User: How can a small helical protein grip a surface that mixes greasy side chains, which favor burial, with charged ones, which need water or a partner? My target is a peptidase A2 domain-containing protein from unclassified Euryarchaeota, and my minibinder has 73 residues.

Target: MGKVYTRVRVEGPRGSVELDRVLVDTGATHSMIERGIADDLGIQPERRMQFAVVGGTIEFPVGLALLEIEDRRFRLPVVLGDHNLIGLTTLETLGFGVDSVRKRLVPVRGILFPALHRESTPAAV

Starting binder: EEDIYIIDYLLRQFAEGRDYPVYDVFRIFKYLSREELEEILDYLERRLKNAGDKEYFYALIFIEFIKDLLERE

The predicted pose of the binder on its target:
Amino acid sequence: MGKVYTRVRVEGPRGSVELDRVLVDTGATHSMIERGIADDLGIQPERRMQFAVVGGTIEFPVGLALLEIEDRRFRLPVVLGDHNLIGLTTLETLGFGVDSVRKRLVPVRGILFPALHRESTPAAV
Amino acid sequence: EEDIYIIDYLLRQFAEGRDYPVYDVFRIFKYLSREELEEILDYLERRLKNAGDKEYFYALIFIEFIKDLLERE
Repeated sequence: MGKVYTRVRVEGPRGSVELDRVLVDTGATHSMIERGIADDLGIQPERRMQFAVVGGTIEFPVGLALLEIEDRRFRLPVVLGDHNLIGLTTLETLGFGVDSVRKRLVPVRGILFPALHRESTPAAV
Repeated sequence: EEDIYIIDYLLRQFAEGRDYPVYDVFRIFKYLSREELEEILDYLERRLKNAGDKEYFYALIFIEFIKDLLERE
């Protein structure tokens, strides 16, 4: 029944920050980064999106951030909101499952097998 | 190629709350040629201008998938 947290590096045009303990919530479709952090990193708000809540809708802007968990990173859209949160699409993109018993993220081996096994191309020089 | 119709289908499936992982879309894109990826990217960037809120977020994800693949060569 306990919550799962992870360390996340967030990078924008002006720099990066490492967030030591971010809630993982598979009930949230998209990840959220605090507006203050996004502003400091130069992450530009682009389109505002509406999210349904009990009693109506709430609006948050969306931006692009480079998200890194355990040496897996990808540039993804994030909600620029009131707290930090890792949602389902980030886990799916980076290839993590959630181990609720051990309260940690685990790499999804089957999804990454062809990429990790066959794609050993070094970073472009 | 019918790739554009498949892209619209996928966007609707994810926007409607289907449980397909977005990673499956990346796997589909990995098998496409550079020319096919560039065509889909151009379509998605035009599609963003008229996308509804739910589709917009997933279109951005697909765009970033394609950009990543094009940068790898």

Advisor: It has to match both shape and charge. The binder starts with its fourth helix lying across the target's strands, and its second helix touching the target's Glu92 and Ile111. All structures and binding effects here are model predictions, not experimental findings.

User: For the first trial, is Glu64Arg worth synthesizing if I want tighter binding?

Advisor: No, it is predicted to bind far worse. The binder's Glu64, on helix 4, lies against the target's Leu64 and Arg75. Arginine there probably sets two positive charges against each other, and no reliable bound arrangement emerges.

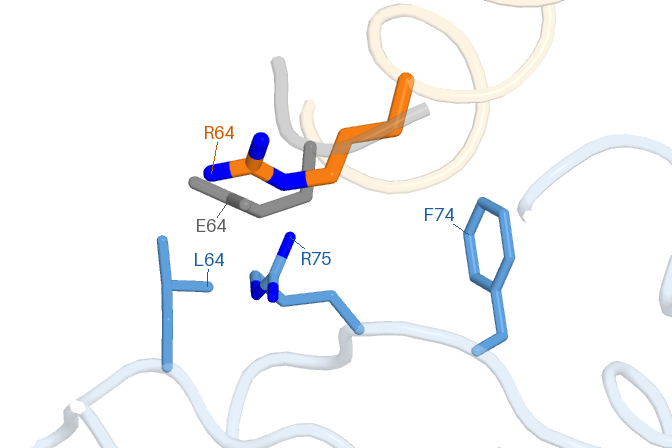
Glu64Arg beside the target's Leu64, Phe74 and Arg75, with the old side chain gray, the new one orange and target residues blue. Only one of the repeated predictions is pictured each time, with dashes for its possible hydrogen bonds; some don't hold up in repeat predictions, and the text doesn't count them.

User: What's the binding outcome of Phe26Gly/Arg72His?

Advisor: A large predicted reduction. Neither binder residue has a steady target contact beforehand, so contacts don't explain why the docking becomes uncertain. Glycine may loosen helix 2, but its effect can't be separated from the loop mutation at 72.

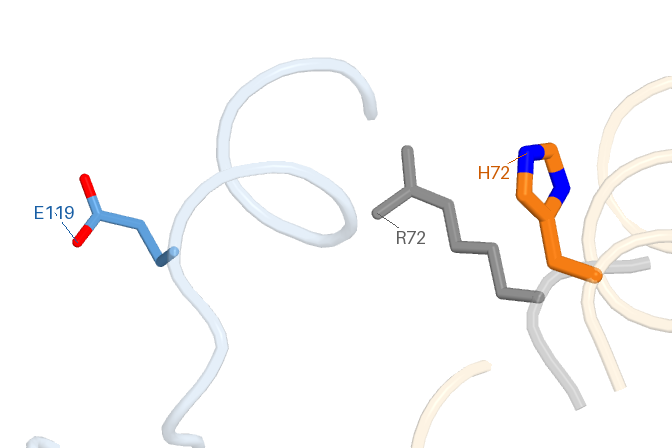
Arg72His with the target's Glu119.

User: Does Pro21His bind less well than the parent sequence?

Advisor: Yes, less well in the model. The binder's loop residue Pro21 rests on the target's Glu92. Histidine keeps that contact and adds a hydrogen bond, so the contacts leave the decline unexplained.

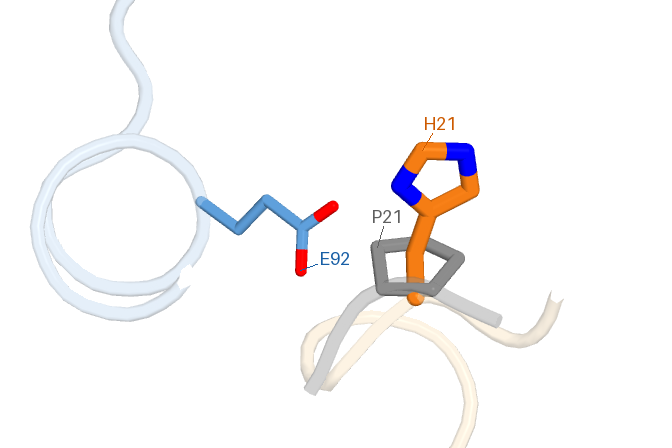
Pro21His next to the target's Glu92.

User: Would Phe26Trp/Tyr56Ser be worth making?

Advisor: Probably not; predicted binding looks unchanged. Trp26 reaches the target's Leu112, Phe113, Pro114 and His117. On helix 4, Ser56 touches the target's Met49 instead of Arg47, and the binder's Asp53 loses its salt bridge to Arg47. Gain and loss may cancel.

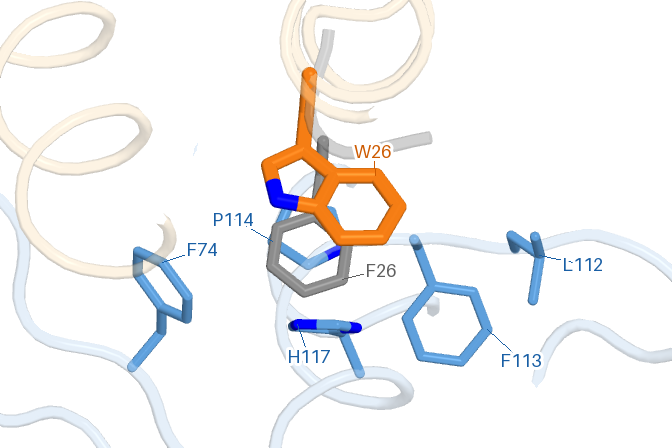
Phe26Trp with the target's Leu112, Phe113, Pro114 and His117.

User: What comes of Tyr23Ser/Asp68His?

Advisor: A predicted improvement, so the pair enters the parent sequence. Ser23, on helix 2, mostly gives up tyrosine's contact with the target's Ile111, which the binder's Phe26 and Phe65 now touch. His68, on helix 4, keeps the target's Phe74 and adds Leu112. A ring plausibly suits those greasy neighbors better than a carboxylate, though either mutation could be responsible.

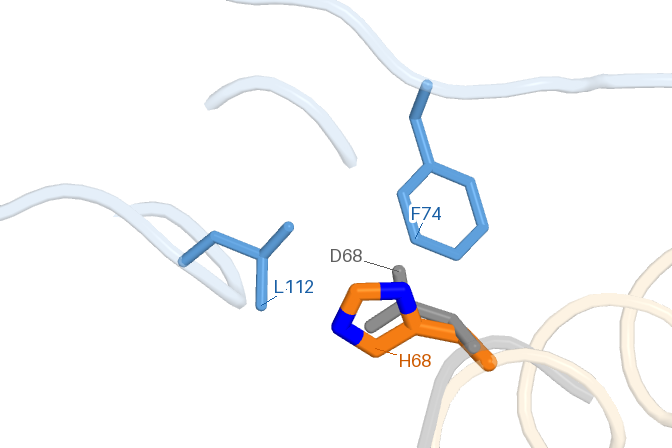
Asp68His beside the target's Phe74 and Leu112.

User: Is Leu48Trp/Tyr56Gln a weaker binder than this parent sequence?

Advisor: Yes, far weaker by prediction. The binder's Leu48, on helix 3, only grazes the target's Arg47, while Tyr56 lies against Arg47 and Met49 and hydrogen-bonds to Glu46. The variant finds no dependable placement. Since serine at 56 is tolerated in another pairing, crowding by tryptophan is a suspect, though unproven.

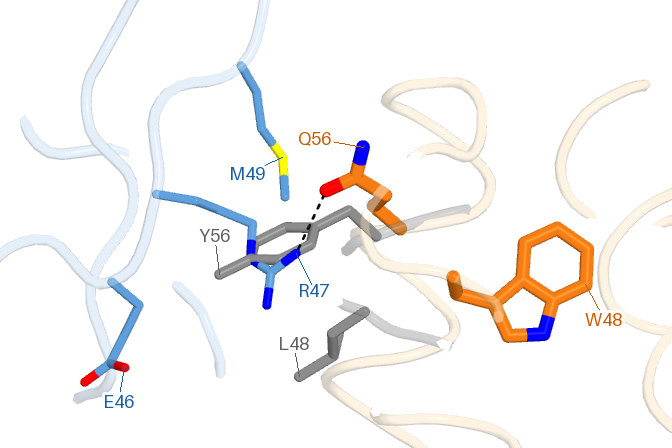
Leu48Trp/Tyr56Gln near the target's Glu46, Arg47 and Met49.

User: Should I synthesize Ser23Ile/Phe26Gln?

Advisor: No, expect much poorer binding. The binder's Ser23 hardly meets the target, but Phe26 now rests on the target's Ile111 and Leu112. Polar glutamine would cover those poorly, and branched isoleucine may also interfere. The model cannot settle on a complex.

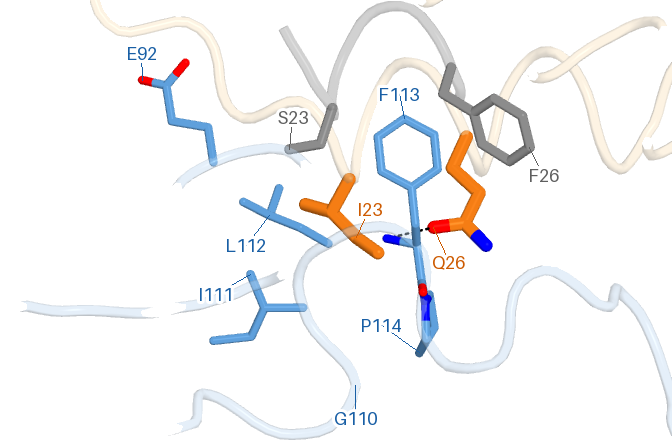
Ser23Ile/Phe26Gln with the target's Glu92, Ile111, Leu112 and Phe113.

User: How does Lys30Phe affect binding?

Advisor: It improves in the prediction, and the mutation is carried forward. The binder's Lys30, on helix 2, has no lasting contact, whereas phenylalanine lies against the target's Leu112 and His117. The binder's Phe26 leaves Ile111 for Phe113 and Pro114, and its Arg27 no longer sits near the target's like-charged Arg109. The two rings seem to share this largely nonpolar loop.

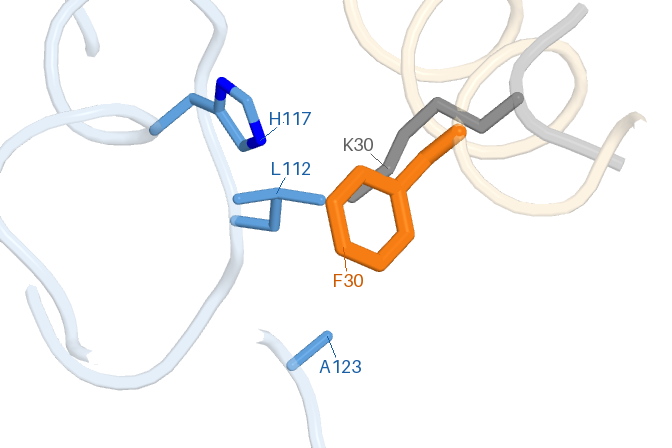
Lys30Phe against the target's Leu112 and His117.

User: Does Asp3Ala bind less well than the updated parent sequence?

Advisor: Yes, much less well in the model. Neither side chain at this helix 1 position steadily touches the target, yet the binder shifts and its Phe26 leaves the target's Leu112. The contacts offer no direct cause.

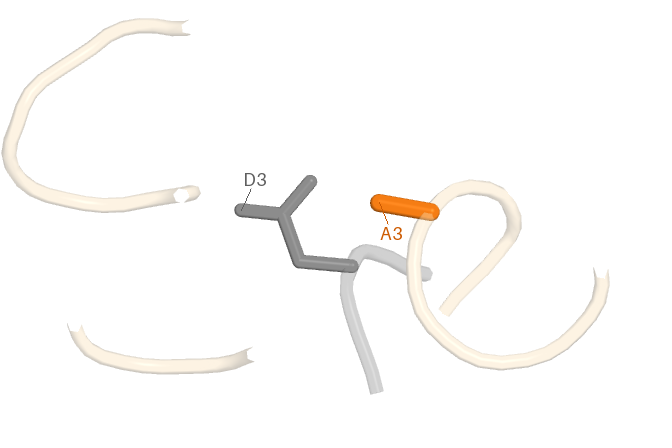
Asp3Ala, with no target residue close enough to draw.

User: Is Phe26Asp worth making for a tighter grip?

Advisor: No, it is predicted to bind worse. The binder's Phe26 covers the target's Leu112, Phe113, Pro114 and His117, while aspartate just brushes Leu112 and Pro114. The binder's Arg27 also loses its hydrogen bond to the Leu112 backbone. A short, charged group seems a poor cover for this loop.

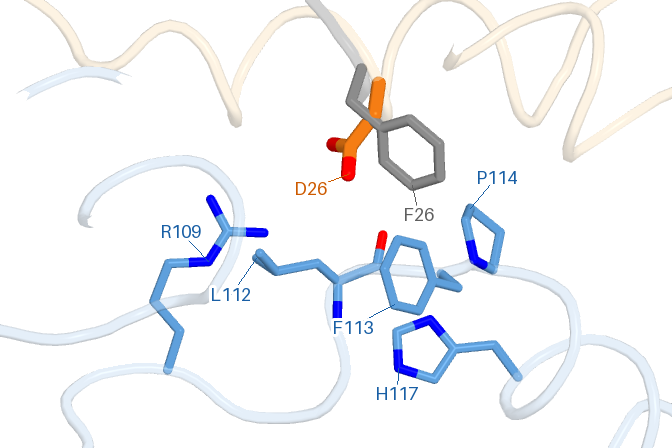
Phe26Asp with the target's Leu112, Phe113, Pro114 and His117.

User: What's the outcome of Ser23Thr/Phe26Tyr?

Advisor: A reduction in predicted binding. Residue 23 trades the target's Phe113 for Glu92 and Ile111, and Tyr26 leaves its loop contacts to hydrogen-bond with the target's Thr93. That bond may not repay the lost packing, but this pair doesn't isolate either mutation.

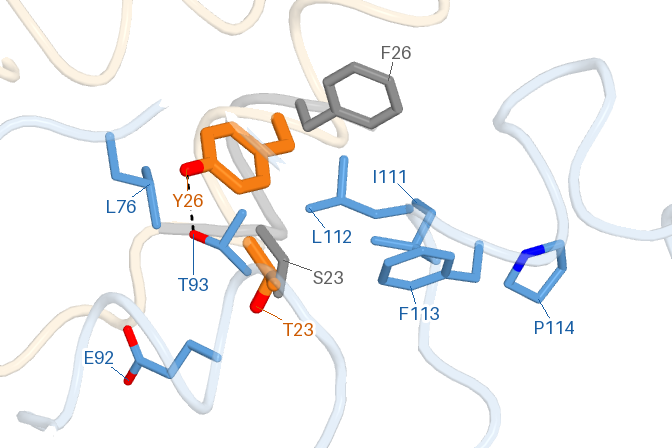
Ser23Thr/Phe26Tyr among the target's Glu92, Thr93, Ile111 and Phe113.

User: Does Tyr58Asn/Leu60Gln/His68Asp weaken binding?

Advisor: Yes, greatly, according to the model. These helix 4 residues touch the target's His30, Pro77 and Phe74 respectively, and His68 also hydrogen-bonds to the target's His117. With all three replaced, no convincing complex forms, perhaps because too much packing surface disappears at once.

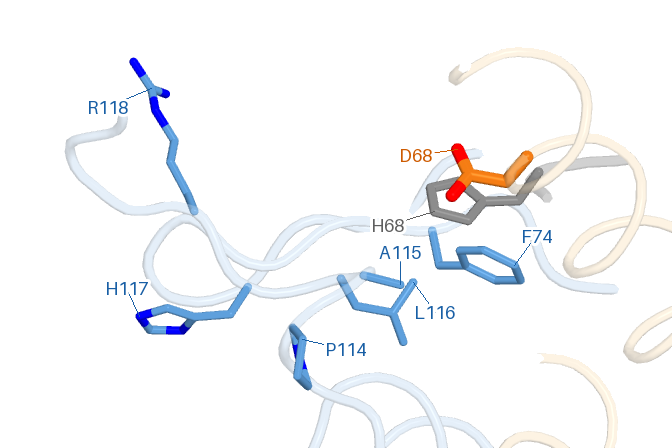
His68Asp near the target's Phe74, Pro114 and His117.

User: Would you synthesize Phe57Leu?

Advisor: No, its expected binding is worse. The binder's Phe57, on helix 4, sits among the target's His30, Met49, Val62, Pro77, Val78 and Val79. Leucine no longer reaches the last two, and the binder shifts. It appears too small for this mostly hydrophobic pocket.

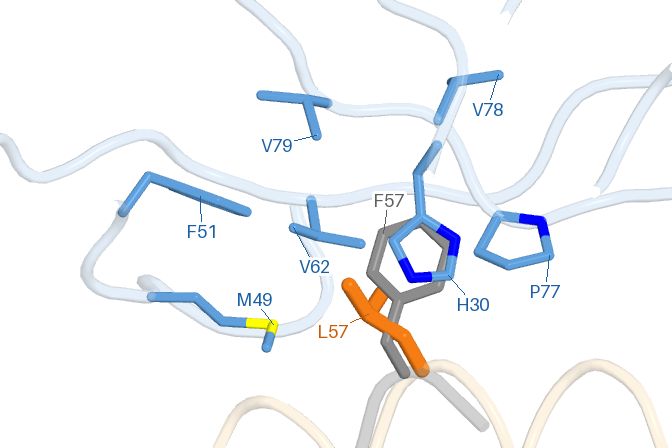
Phe57Leu among the target's His30, Met49, Val62, Pro77, Val78 and Val79.

User: What does Phe30Thr do?

Advisor: It reduces predicted binding. The binder's ring on the target's Leu112 and His117 gives way to a short side chain that scarcely reaches Ile111. The binder moves and its Phe26 loses Leu112, suggesting that the ring at 30 helps hold helix 2 in place.

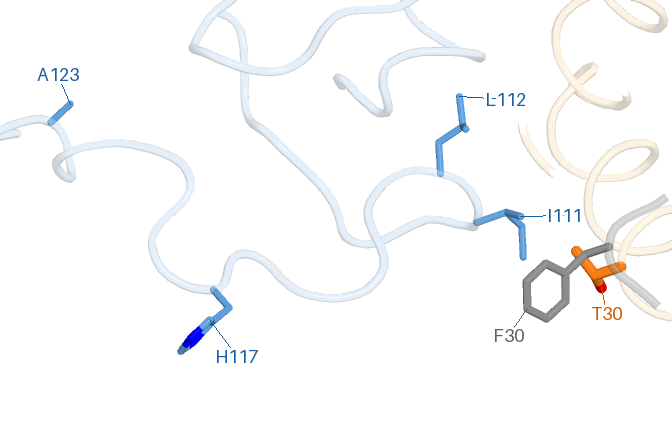
Phe30Thr near the target's Ile111, Leu112 and His117.

User: Does Phe65Ser/His68Gln/Arg72Glu bind less well than the parent sequence?

Advisor: Yes, the computed drop is large. On helix 4, residue 65 loses the target's Thr93 and Pro114, and residue 68 loses His117, leaving both with only Phe74. Residue 72 makes no steady contact either way. The binder shifts, plausibly for want of the two rings, though blame can't be divided.

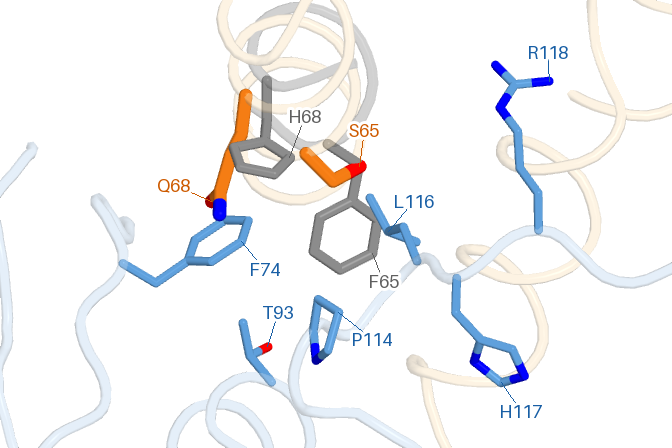
Phe65Ser/His68Gln with the target's Phe74, Thr93, Pro114 and His117.

User: Is Pro21Ser/Phe57Trp/Glu71Gly worth synthesizing?

Advisor: Yes, likely worth it: predicted binding improves, and all three join the parent sequence. Trp57 keeps phenylalanine's pocket contacts and adds a hydrogen bond to the target's Thr89, which its ring NH makes possible. Ser21 still touches the target's Glu92, and loop position 71 stays clear of the interface. Tryptophan is the tempting explanation, but it isn't tested alone.

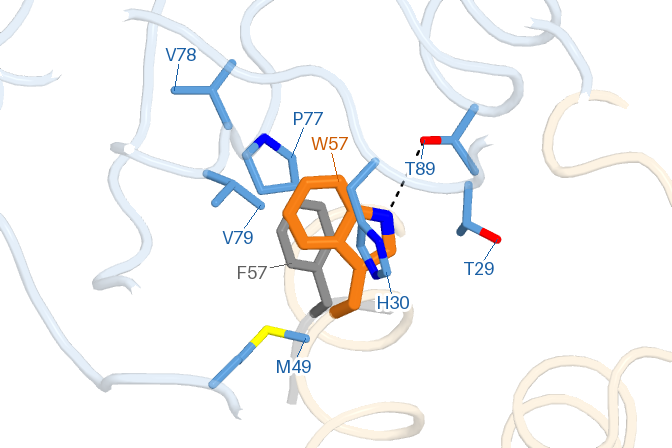
Phe57Trp with the target's His30, Met49, Pro77, Val79 and Thr89.

User: What's the outcome of Phe26Tyr by itself?

Advisor: A large predicted reduction. The binder's residue 26 abandons the target's Leu112, Phe113, Pro114 and His117, touching Ile111 and hydrogen-bonding to Thr93 instead. The binder shifts, and its Arg27 loses the bond to the Leu112 backbone. The added hydroxyl seems to draw the ring away from the patch that both phenylalanine and tryptophan can cover.

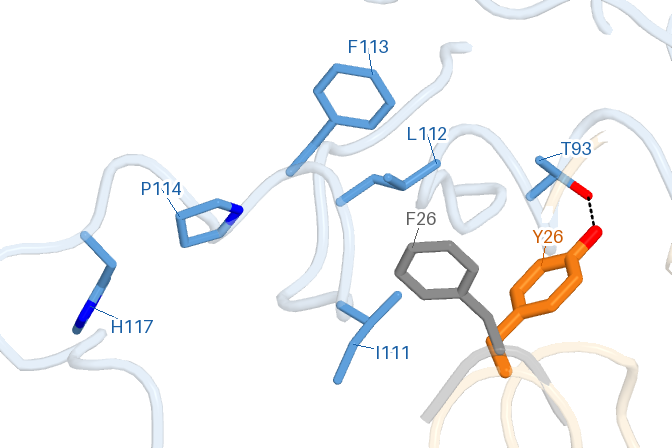
Phe26Tyr with the target's Thr93, Ile111, Leu112 and Phe113.

User: Does Leu60His bind less well than the parent sequence?

Advisor: Yes, far less well in the prediction. Histidine keeps the binder's contact with the target's Pro77 and adds Leu64, but the binder shifts and its Phe26 loses the target's Pro114. A polar ring may sit badly against these nonpolar residues.

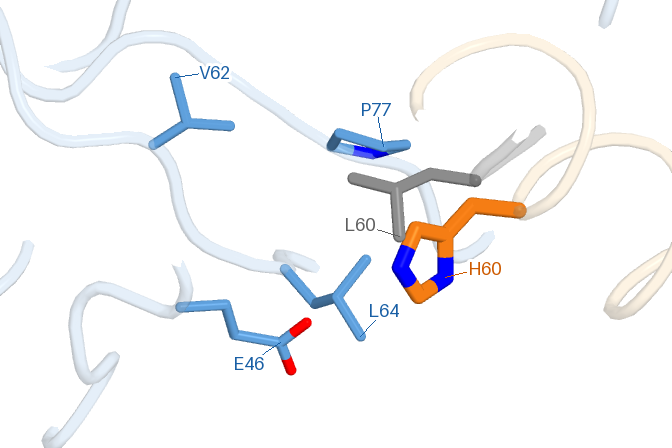
Leu60His beside the target's Val62, Leu64 and Pro77.

User: Which design is best overall, and what does this target want?

Advisor: The best carries Pro21Ser/Tyr23Ser/Lys30Phe/Phe57Trp/Asp68His/Glu71Gly and is predicted to bind far better than the start, with a confidently modelled interface.

Final binder: EEDIYIIDYLLRQFAEGRDYSVSDVFRIFFYLSREELEEILDYLERRLKNAGDKEYWYALIFIEFIKHLLGRE

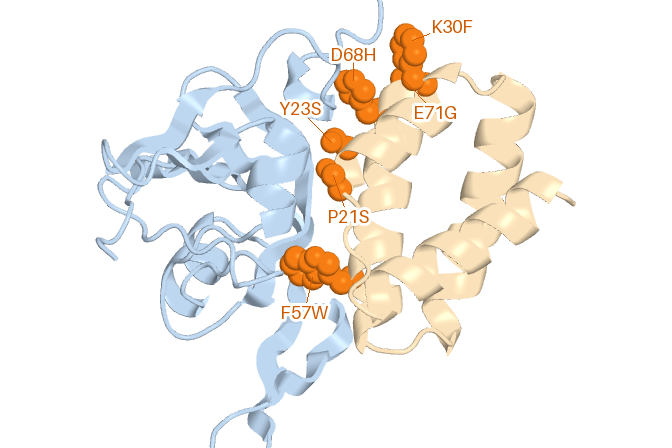
The final complex, with the target pale blue, the binder pale orange and side chains that differ from the start as orange spheres.

Advisor: The predictions favor covering two largely hydrophobic patches. On the target's strands, they favor a large aromatic at binder position 57, with tryptophan also bonding to the target's Thr89, and leucine at 60 against Pro77. On the target's loop from Leu112 to His117, they favor phenylalanine at binder positions 26 and 30. The binder's Phe65 and His68 link that loop to the target's Phe74, though their support comes only from combined mutations.

Around these patches, the favored design pairs its Asp53 with the target's Arg47 and its Glu64 with Arg75, and keeps a small serine at 23. The predictions argue against positive charge at 64, smaller side chains at 30 or 57, histidine at 60, and aspartate or tyrosine at 26. They also warn against trading broad packing for one hydrogen bond, or assuming that a residue away from the interface, such as the binder's Asp3, is free to change.